# Side chain by side chain: a minibinder for an acylphosphatase

The target is an acylphosphatase from the DPANN group: MAIKRVCMVLKGKVQGVFFRDFAKQNANKLGIVGYAKNLRNGDLEIVAQGEGGKVEEFMRLCKRGPIFAKVETVEANDEDIESEDEYEFFDIRYS

The starting design is a helical minibinder of 82 residues: MSEAEEMKIYLRKILRSMKPEKLPLDDARDIRMFAADLPRDTEEWREVKKKMNEMASLIEQEDPALNDEIERVKQEIIALLA

A model of the two together, with the target as the first chain:
Amino acid sequence: MAIKRVCMVLKGKVQGVFFRDFAKQNANKLGIVGYAKNLRNGDLEIVAQGEGGKVEEFMRLCKRGPIFAKVETVEANDEDIESEDEYEFFDIRYS
Amino acid sequence: MSEAEEMKIYLRKILRSMKPEKLPLDDARDIRMFAADLPRDTEEWREVKKKMNEMASLIEQEDPALNDEIERVKQEIIALLA
Repeated sequence: MAIKRVCMVLKGKVQGVFFRDFAKQNANKLGIVGYAKNLRNGDLEIVAQGEGGKVEEFMRLCKRGPIFAKVETVEANDEDIESEDEYEFFDIRYS
Repeated sequence: MSEAEEMKIYLRKILRSMKPEKLPLDDARDIRMFAADLPRDTEEWREVKKKMNEMASLIEQEDPALNDEIERVKQEIIALLA
């Protein structure tokens, strides 16, 4: 099973709805490491690394978002992994 | 189920998971932003918004001595949402 890393930038009503908590809870259930970070422009940045199928499932959950989010656009890019141990947890990062 | 009732359930769940000693400044910002989107058509919702902003203000002081007060305000909000 291949390890995959994806960076997502989510646009819409994605801050102020506890999205980072939603992302962390689902990442922990799926074995995903990385982070969720509110950006100054109002967007949400999520980096997800894990088993490819689990990363795809995590991405689907994030595209839906928590109950009061409105995810309008998701820009997702695969990333090269220089070191698999760059992330040990799924973290909430702060700006 | 109404959107207001769904919002109460969601907010209670989130607040119950919060531990004052682990609430950074960004959580205060999220609390203020969520409070801004709450209904304002009842006195109950206005009081919830007021206390959420009070909770955020305490978190923003970044003072561990305030953790018990943050917990008390959190529990007051949860009680208003019951």

The site on the target includes a loop carrying Q15, G16, V17 and F18, with K13 nearby, and a helix presenting R20, D21, F22, Q25 and K29. Around these lie P66, I67 and F68 in another loop, N38 in a strand, and Y94 and S95 at the chain's end.

All structures and binding effects here are computed, and only experiments could confirm them. Each step modifies the working design, the best so far. Below, target residues are labelled as such, and all others belong to the binder.

## The face around target F18

Step 1 makes Y10G/F34Y. Y10, in helix 1, hydrogen-bonds to the backbone of target V17 and rests against target F18, P66, I67 and F68; F34, in helix 2, meets target F18. The variant underperforms badly in silico, with no reliable binding pose. Glycine removes a broad contact surface and tends to weaken helices, though F34Y may contribute too.

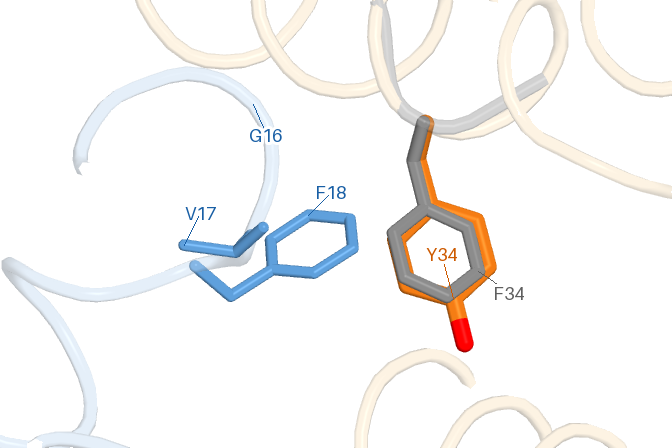
F34Y near target G16, V17 and F18, overlaid on the earlier pose, with the old side chain gray, the new one orange and target residues blue. These views use one predicted model apiece and draw its polar contacts as dashes; the description keeps to bonds found in a majority of the models.

Step 2 tries Y10F/P24R/D37Y. Besides Y10, it replaces loop residue P24, which touches target Y94, and helix 2's D37, which forms a salt bridge with target K13. This is computed to be highly favorable and becomes the working design. F10 gives up the hydrogen bond and target F68 but reaches target F22, R24 stays against target Y94, and Y37 covers target K13, V17 and F68. Phenylalanine plausibly suits its greasy surroundings, but no single substitution can claim the gain.

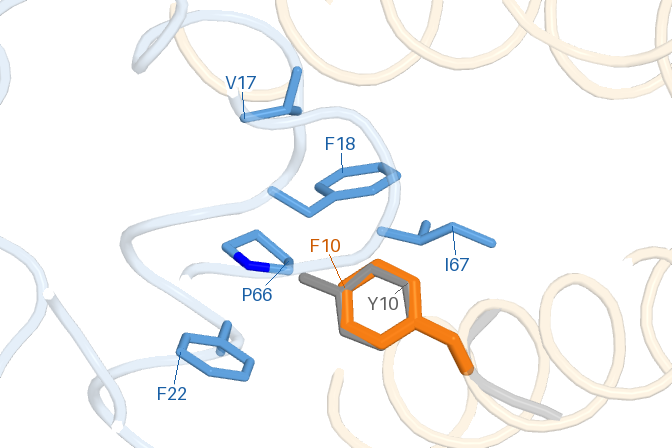
Y10F among target V17, F18, F22, P66 and I67, with the old binder overlaid on the new pose.

Step 3 introduces K13R/I31N/F34Y. Binder K13 makes a backbone hydrogen bond with target Q25, and I31 touches target F18. F34 now lies against target V17, F18 and F68, its backbone bonded to that of target G16. The result is computed to be strongly unfavorable, and no dependable pose emerges. Added polarity beside target F18 is one possible cause.

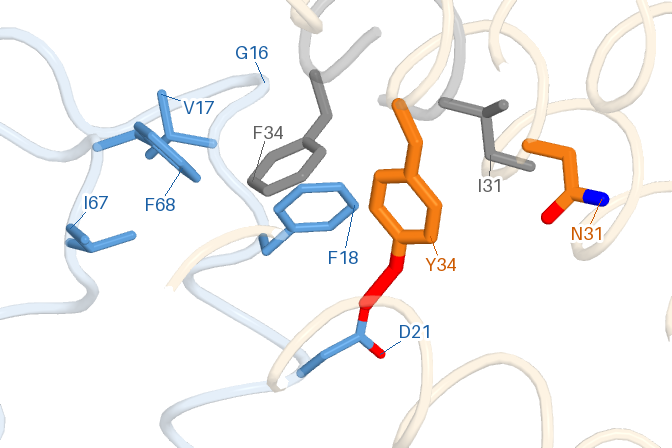
F34Y and I31N with target G16, V17, F18 and F68.

Step 4, I31H/M33L/Y37W, changes helix 2 where it meets target F18 (I31), target G16 (M33) and target K13, V17 and F68 (Y37). In silico, it underperforms. H31 and L33 keep their partners, but W37 retains only target K13, and neighboring L38 leaves target F68. The larger ring may fit this edge poorly.

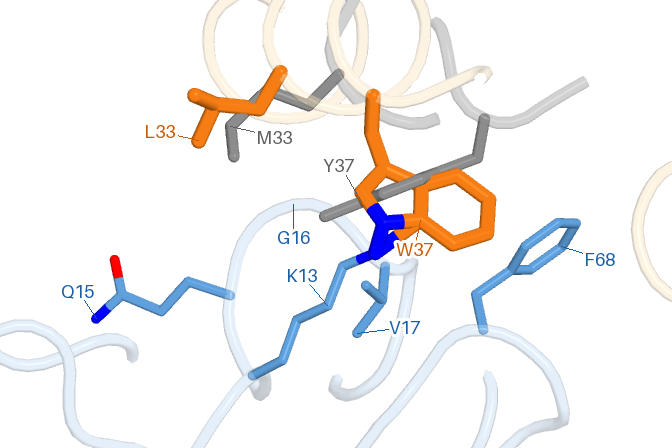
Y37W and M33L beside target K13, G16, V17 and F68.

Step 5 pairs F10L/Y37E, replacing the ring amid target F18, F22, P66 and I67 and the ring beside target K13. The pair underperforms by a wide margin in silico. E37 forms a salt bridge with target K13 and still touches target F68, whereas L10 only grazes target P66 and I67. The lost aromatic packing at position 10 is the likelier cause.

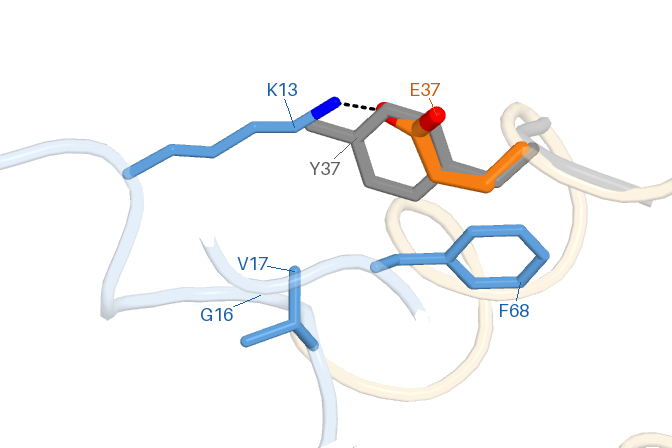
Y37E beside target K13, V17 and F68.

## Target Y94 and the helix 1 flank

In step 6, L11H/R24Q alters L11, which just brushes target F18, and R24, which leans on target Y94. The computed effect is very unfavorable. Yet H11 contacts target F18 and Q24 keeps target Y94, so the contacts do not explain the drop.

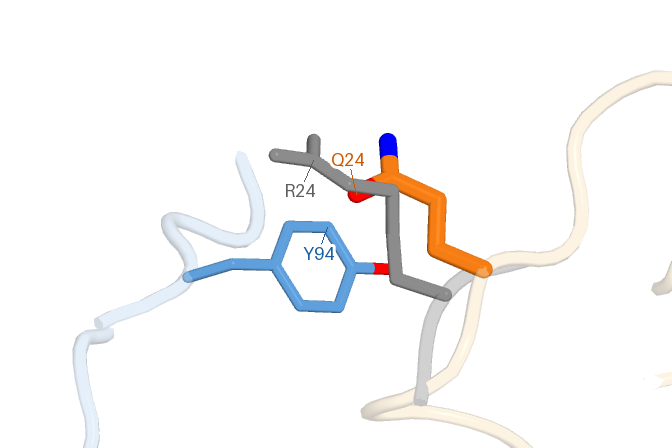
R24Q next to target Y94.

Step 7 is M7L/I14H/D27L. In helix 1, M7 touches target I67 and F68, and I14 touches target F18 and D21; in helix 2, D27 hydrogen-bonds to target Y94. This variant greatly underperforms in silico. L7 keeps its partners and H14 gains a hydrogen bond to target D21, but L27 makes no lasting contact and F10 loses target F22. Those losses may outweigh the new bond.

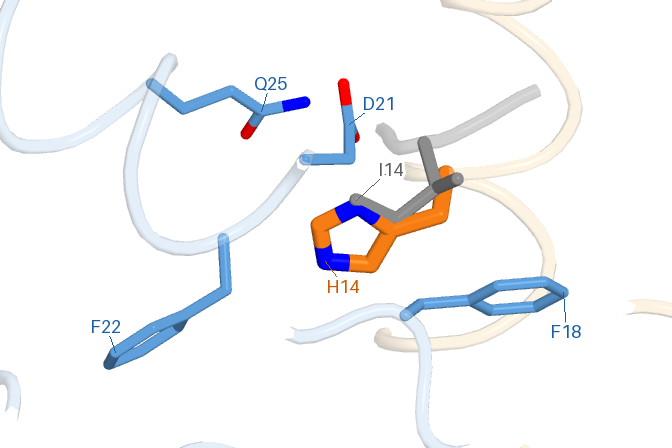
I14H among target F18, D21, F22 and Q25.

Step 8 combines D26E/I31H. D26, in helix 2, bridges to target R20 and touches target Y94, while I31 sits against target F18. The combination outperforms the working design in silico and replaces it. E26 keeps the old contacts and adds hydrogen bonds to target S95, probably thanks to its longer reach. H31 stays on target F18, joined by L11 and helix 3's M52. Since I31H also appeared in unfavorable step 4, D26E is the more tempting explanation, though it is never tested alone.

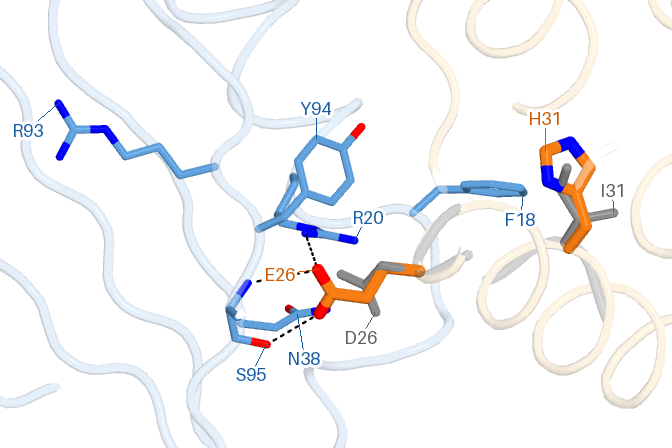
D26E and I31H with target F18, R20, Y94 and S95.

## The hydrophobic patch and target R20

Step 9 applies F10K/L38M to the ring amid target F18, F22, P66 and I67 and to the loop leucine against target F68. It is computed to be sharply unfavorable. M38 preserves its contact, but K10 does no more than skim target Q25. A flexible, charged side chain is probably a poor match for that nonpolar patch.

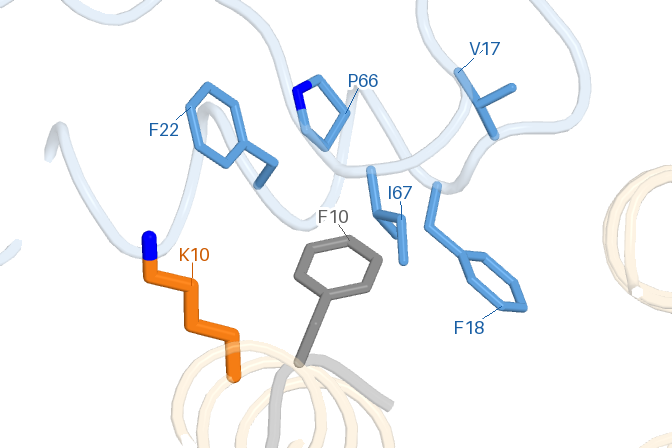
F10K with target F18, F22, P66 and I67.

Step 10 brings K22W/D30V. Loop residue K22 hardly reaches target Y94. D30, in helix 2, touches target F18 and pairs with target R20, although it sits near the like-charged target D21. The variant underperforms in silico. W22 makes only glancing contacts, and V30 meets target G16 and F18 without the salt bridge. That bridge may be worth more than relief from repulsion.

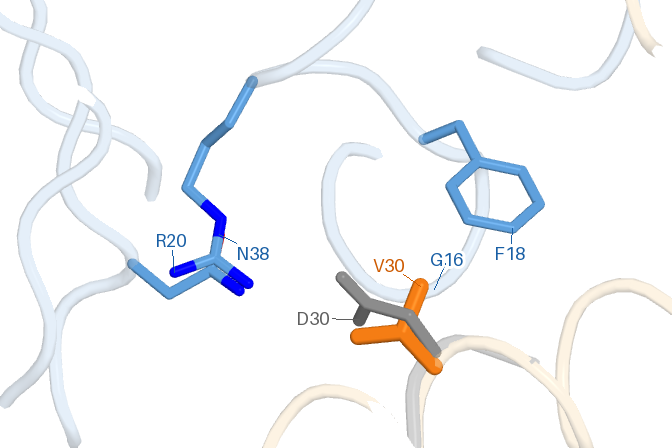
D30V near target G16, F18 and R20.

Step 11 makes E26R/R29M/F34N along helix 2. E26 links to target R20, Y94 and S95, R29 hydrogen-bonds to target Q15, and F34 covers target V17, F18 and F68. The set is computed to be deeply unfavorable, leaving no trustworthy pose. Putting a positive charge by target R20, removing a hydrogen-bonding group and losing an aromatic ring could each contribute.

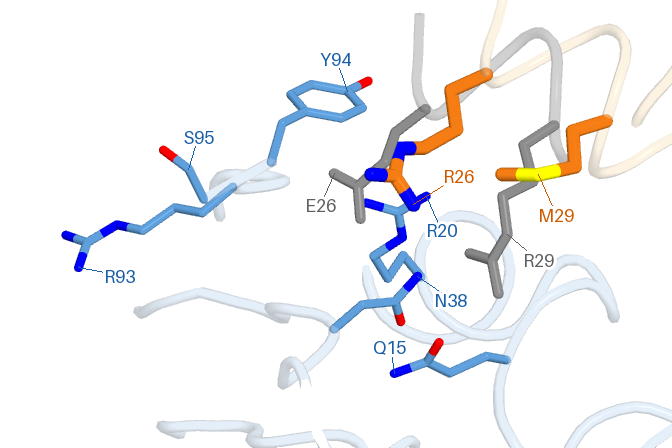
E26R and R29M near target Q15, R20, Y94 and S95.

## The rim, from target I67 to Y94

Step 12 tries E3R/H31Y/Y37E. E3, early in helix 1, scarcely meets target I67; H31 touches target F18; Y37 spans target K13, V17 and F68. The trio is computed to be favorable and is carried forward. R3 settles against target I67, Y31 lies on target F18, and E37 bridges to target K13 while keeping target F68. Credit cannot be divided, but Y37E's presence here strengthens the suspicion that F10L drove the loss in step 5.

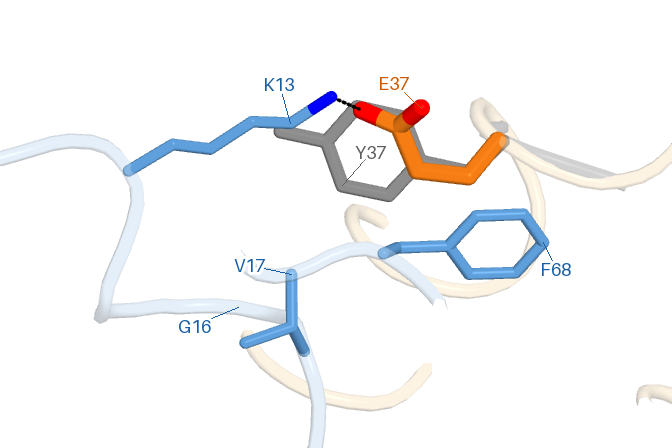
Y37E with target K13, V17 and F68.

Step 13, I14L/E26S/R29K, changes I14 beside target F18 and D21, R29 at target Q15, and E26, which now also hydrogen-bonds to target N38. It underperforms severely in silico. L14 and K29 of the binder keep their partners, while S26 makes only a hydrogen bond to target R20. Serine seems too short to replace glutamate's network, even with D27 now bridging to target R20.

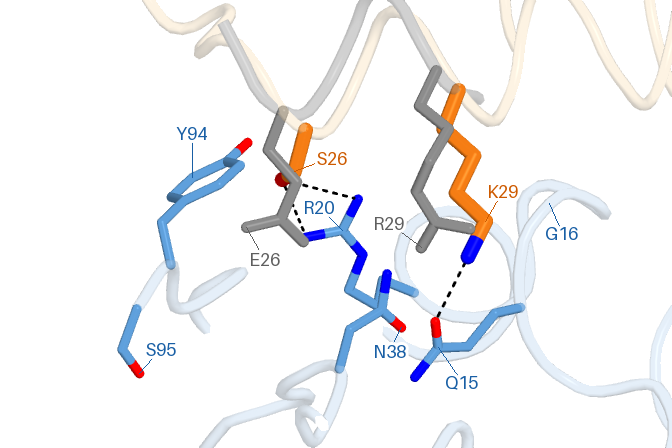
E26S and R29K near target Q15, R20, N38, Y94 and S95.

Step 14 tests K13M/D27N. Binder K13 contacts target Q25 and lies near the like-charged target K29; D27 hydrogen-bonds to target Y94. The computed outcome is strongly unfavorable. N27 keeps its bond and M13 still touches target Q25, but the backbone bond there disappears, as do E26's bond to target S95 and R29's to target Q15. These scattered losses suggest a shifted fit, with the cause unclear.

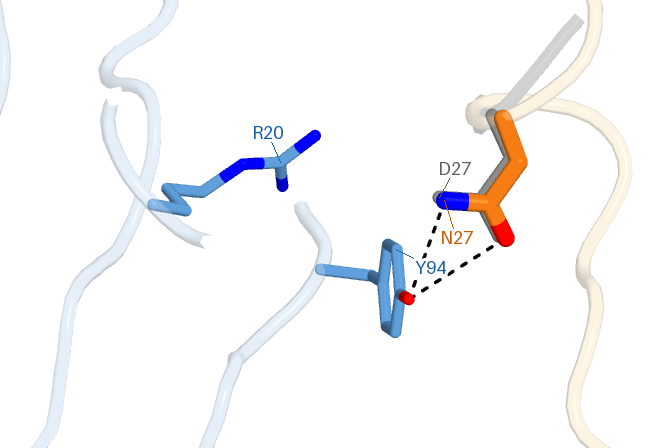
D27N near target R20 and Y94.

## Aromatic contacts on both helices

Step 15 makes I14L/R24V/F34Y, where I14 meets target F18 and D21, R24 meets target Y94, and F34 meets target G16, V17, F18 and F68. In silico, the variant underperforms. The side-chain contacts at these positions persist, but Y34 lacks the backbone bond to target G16, and F10 loses target P66. Tyrosine can thus be accommodated, unlike what steps 1 and 3 might suggest, though its hydroxyl may disturb the fit.

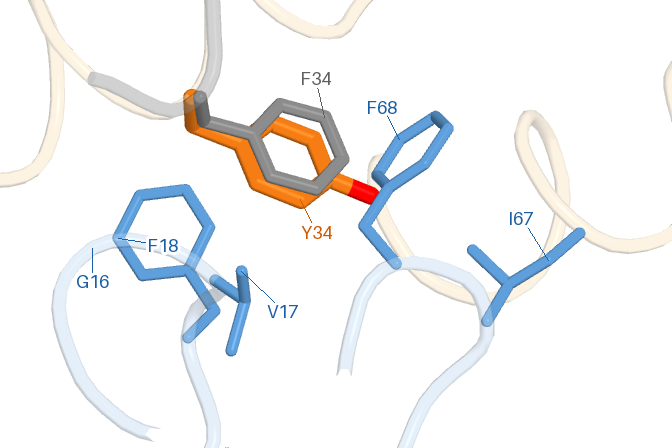
F34Y against target G16, V17, F18 and F68.

Step 16 introduces E6P/F10M/D27E. E6 rests on target I67 in helix 1, F10 sits among target F18, F22, P66 and I67, and D27 bonds to target Y94. The set is computed to be highly unfavorable. E27 holds its contacts, but M10 keeps only target F18 and P6 is almost clear of target I67. Proline probably distorts the helix, and methionine lacks the ring's broad face.

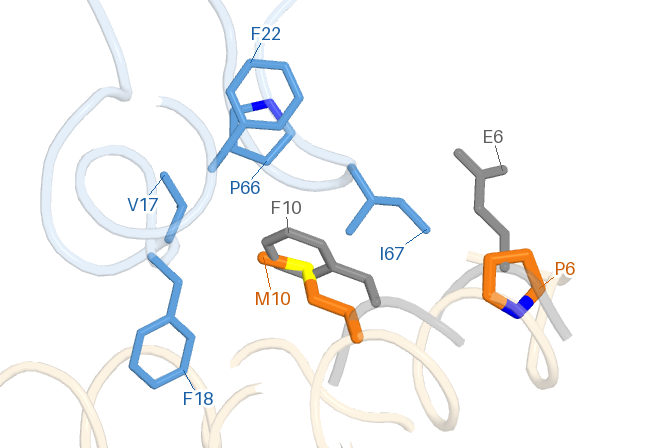
F10M and E6P with target F18, F22, P66 and I67.

## What this target wants

The best design comes from step 12 and carries E3R/Y10F/P24R/D26E/I31Y/D37E. It far outperforms the start in silico, with a confidently predicted interface.

Its sequence is: MSRAEEMKIFLRKILRSMKPEKLRLEDARDYRMFAAELPRDTEEWREVKKKMNEMASLIEQEDPALNDEIERVKQEIIALLA

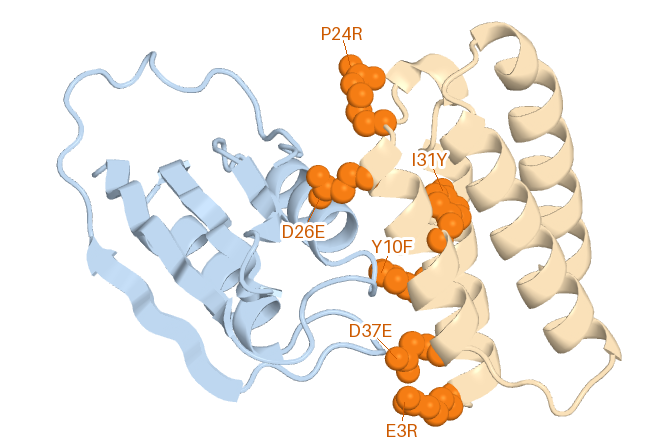
The final complex, with the target pale blue, the binder pale orange and side chains that differ from the start as orange spheres.

The predictions favor a nonpolar center around target F18. Phenylalanine at position 10 reaches across to target F22, P66 and I67, and phenylalanine at 34 covers target V17 and F68. M7, I14 and Y31 fill out this surface.

Around it, they favor acids facing the target's positive charges: E26 and D30 at target R20, and E37 at target K13, where tyrosine also serves. Position 26 appears to benefit from glutamate's reach toward target N38 and S95. D27 and R29 supply hydrogen bonds to target Y94 and Q15.

The predictions disfavor variants that lose the ring at 10, replace F34, remove the acid at 26 or 30, or put proline in helix 1. Because every step changes several residues, these remain inferences about individual positions.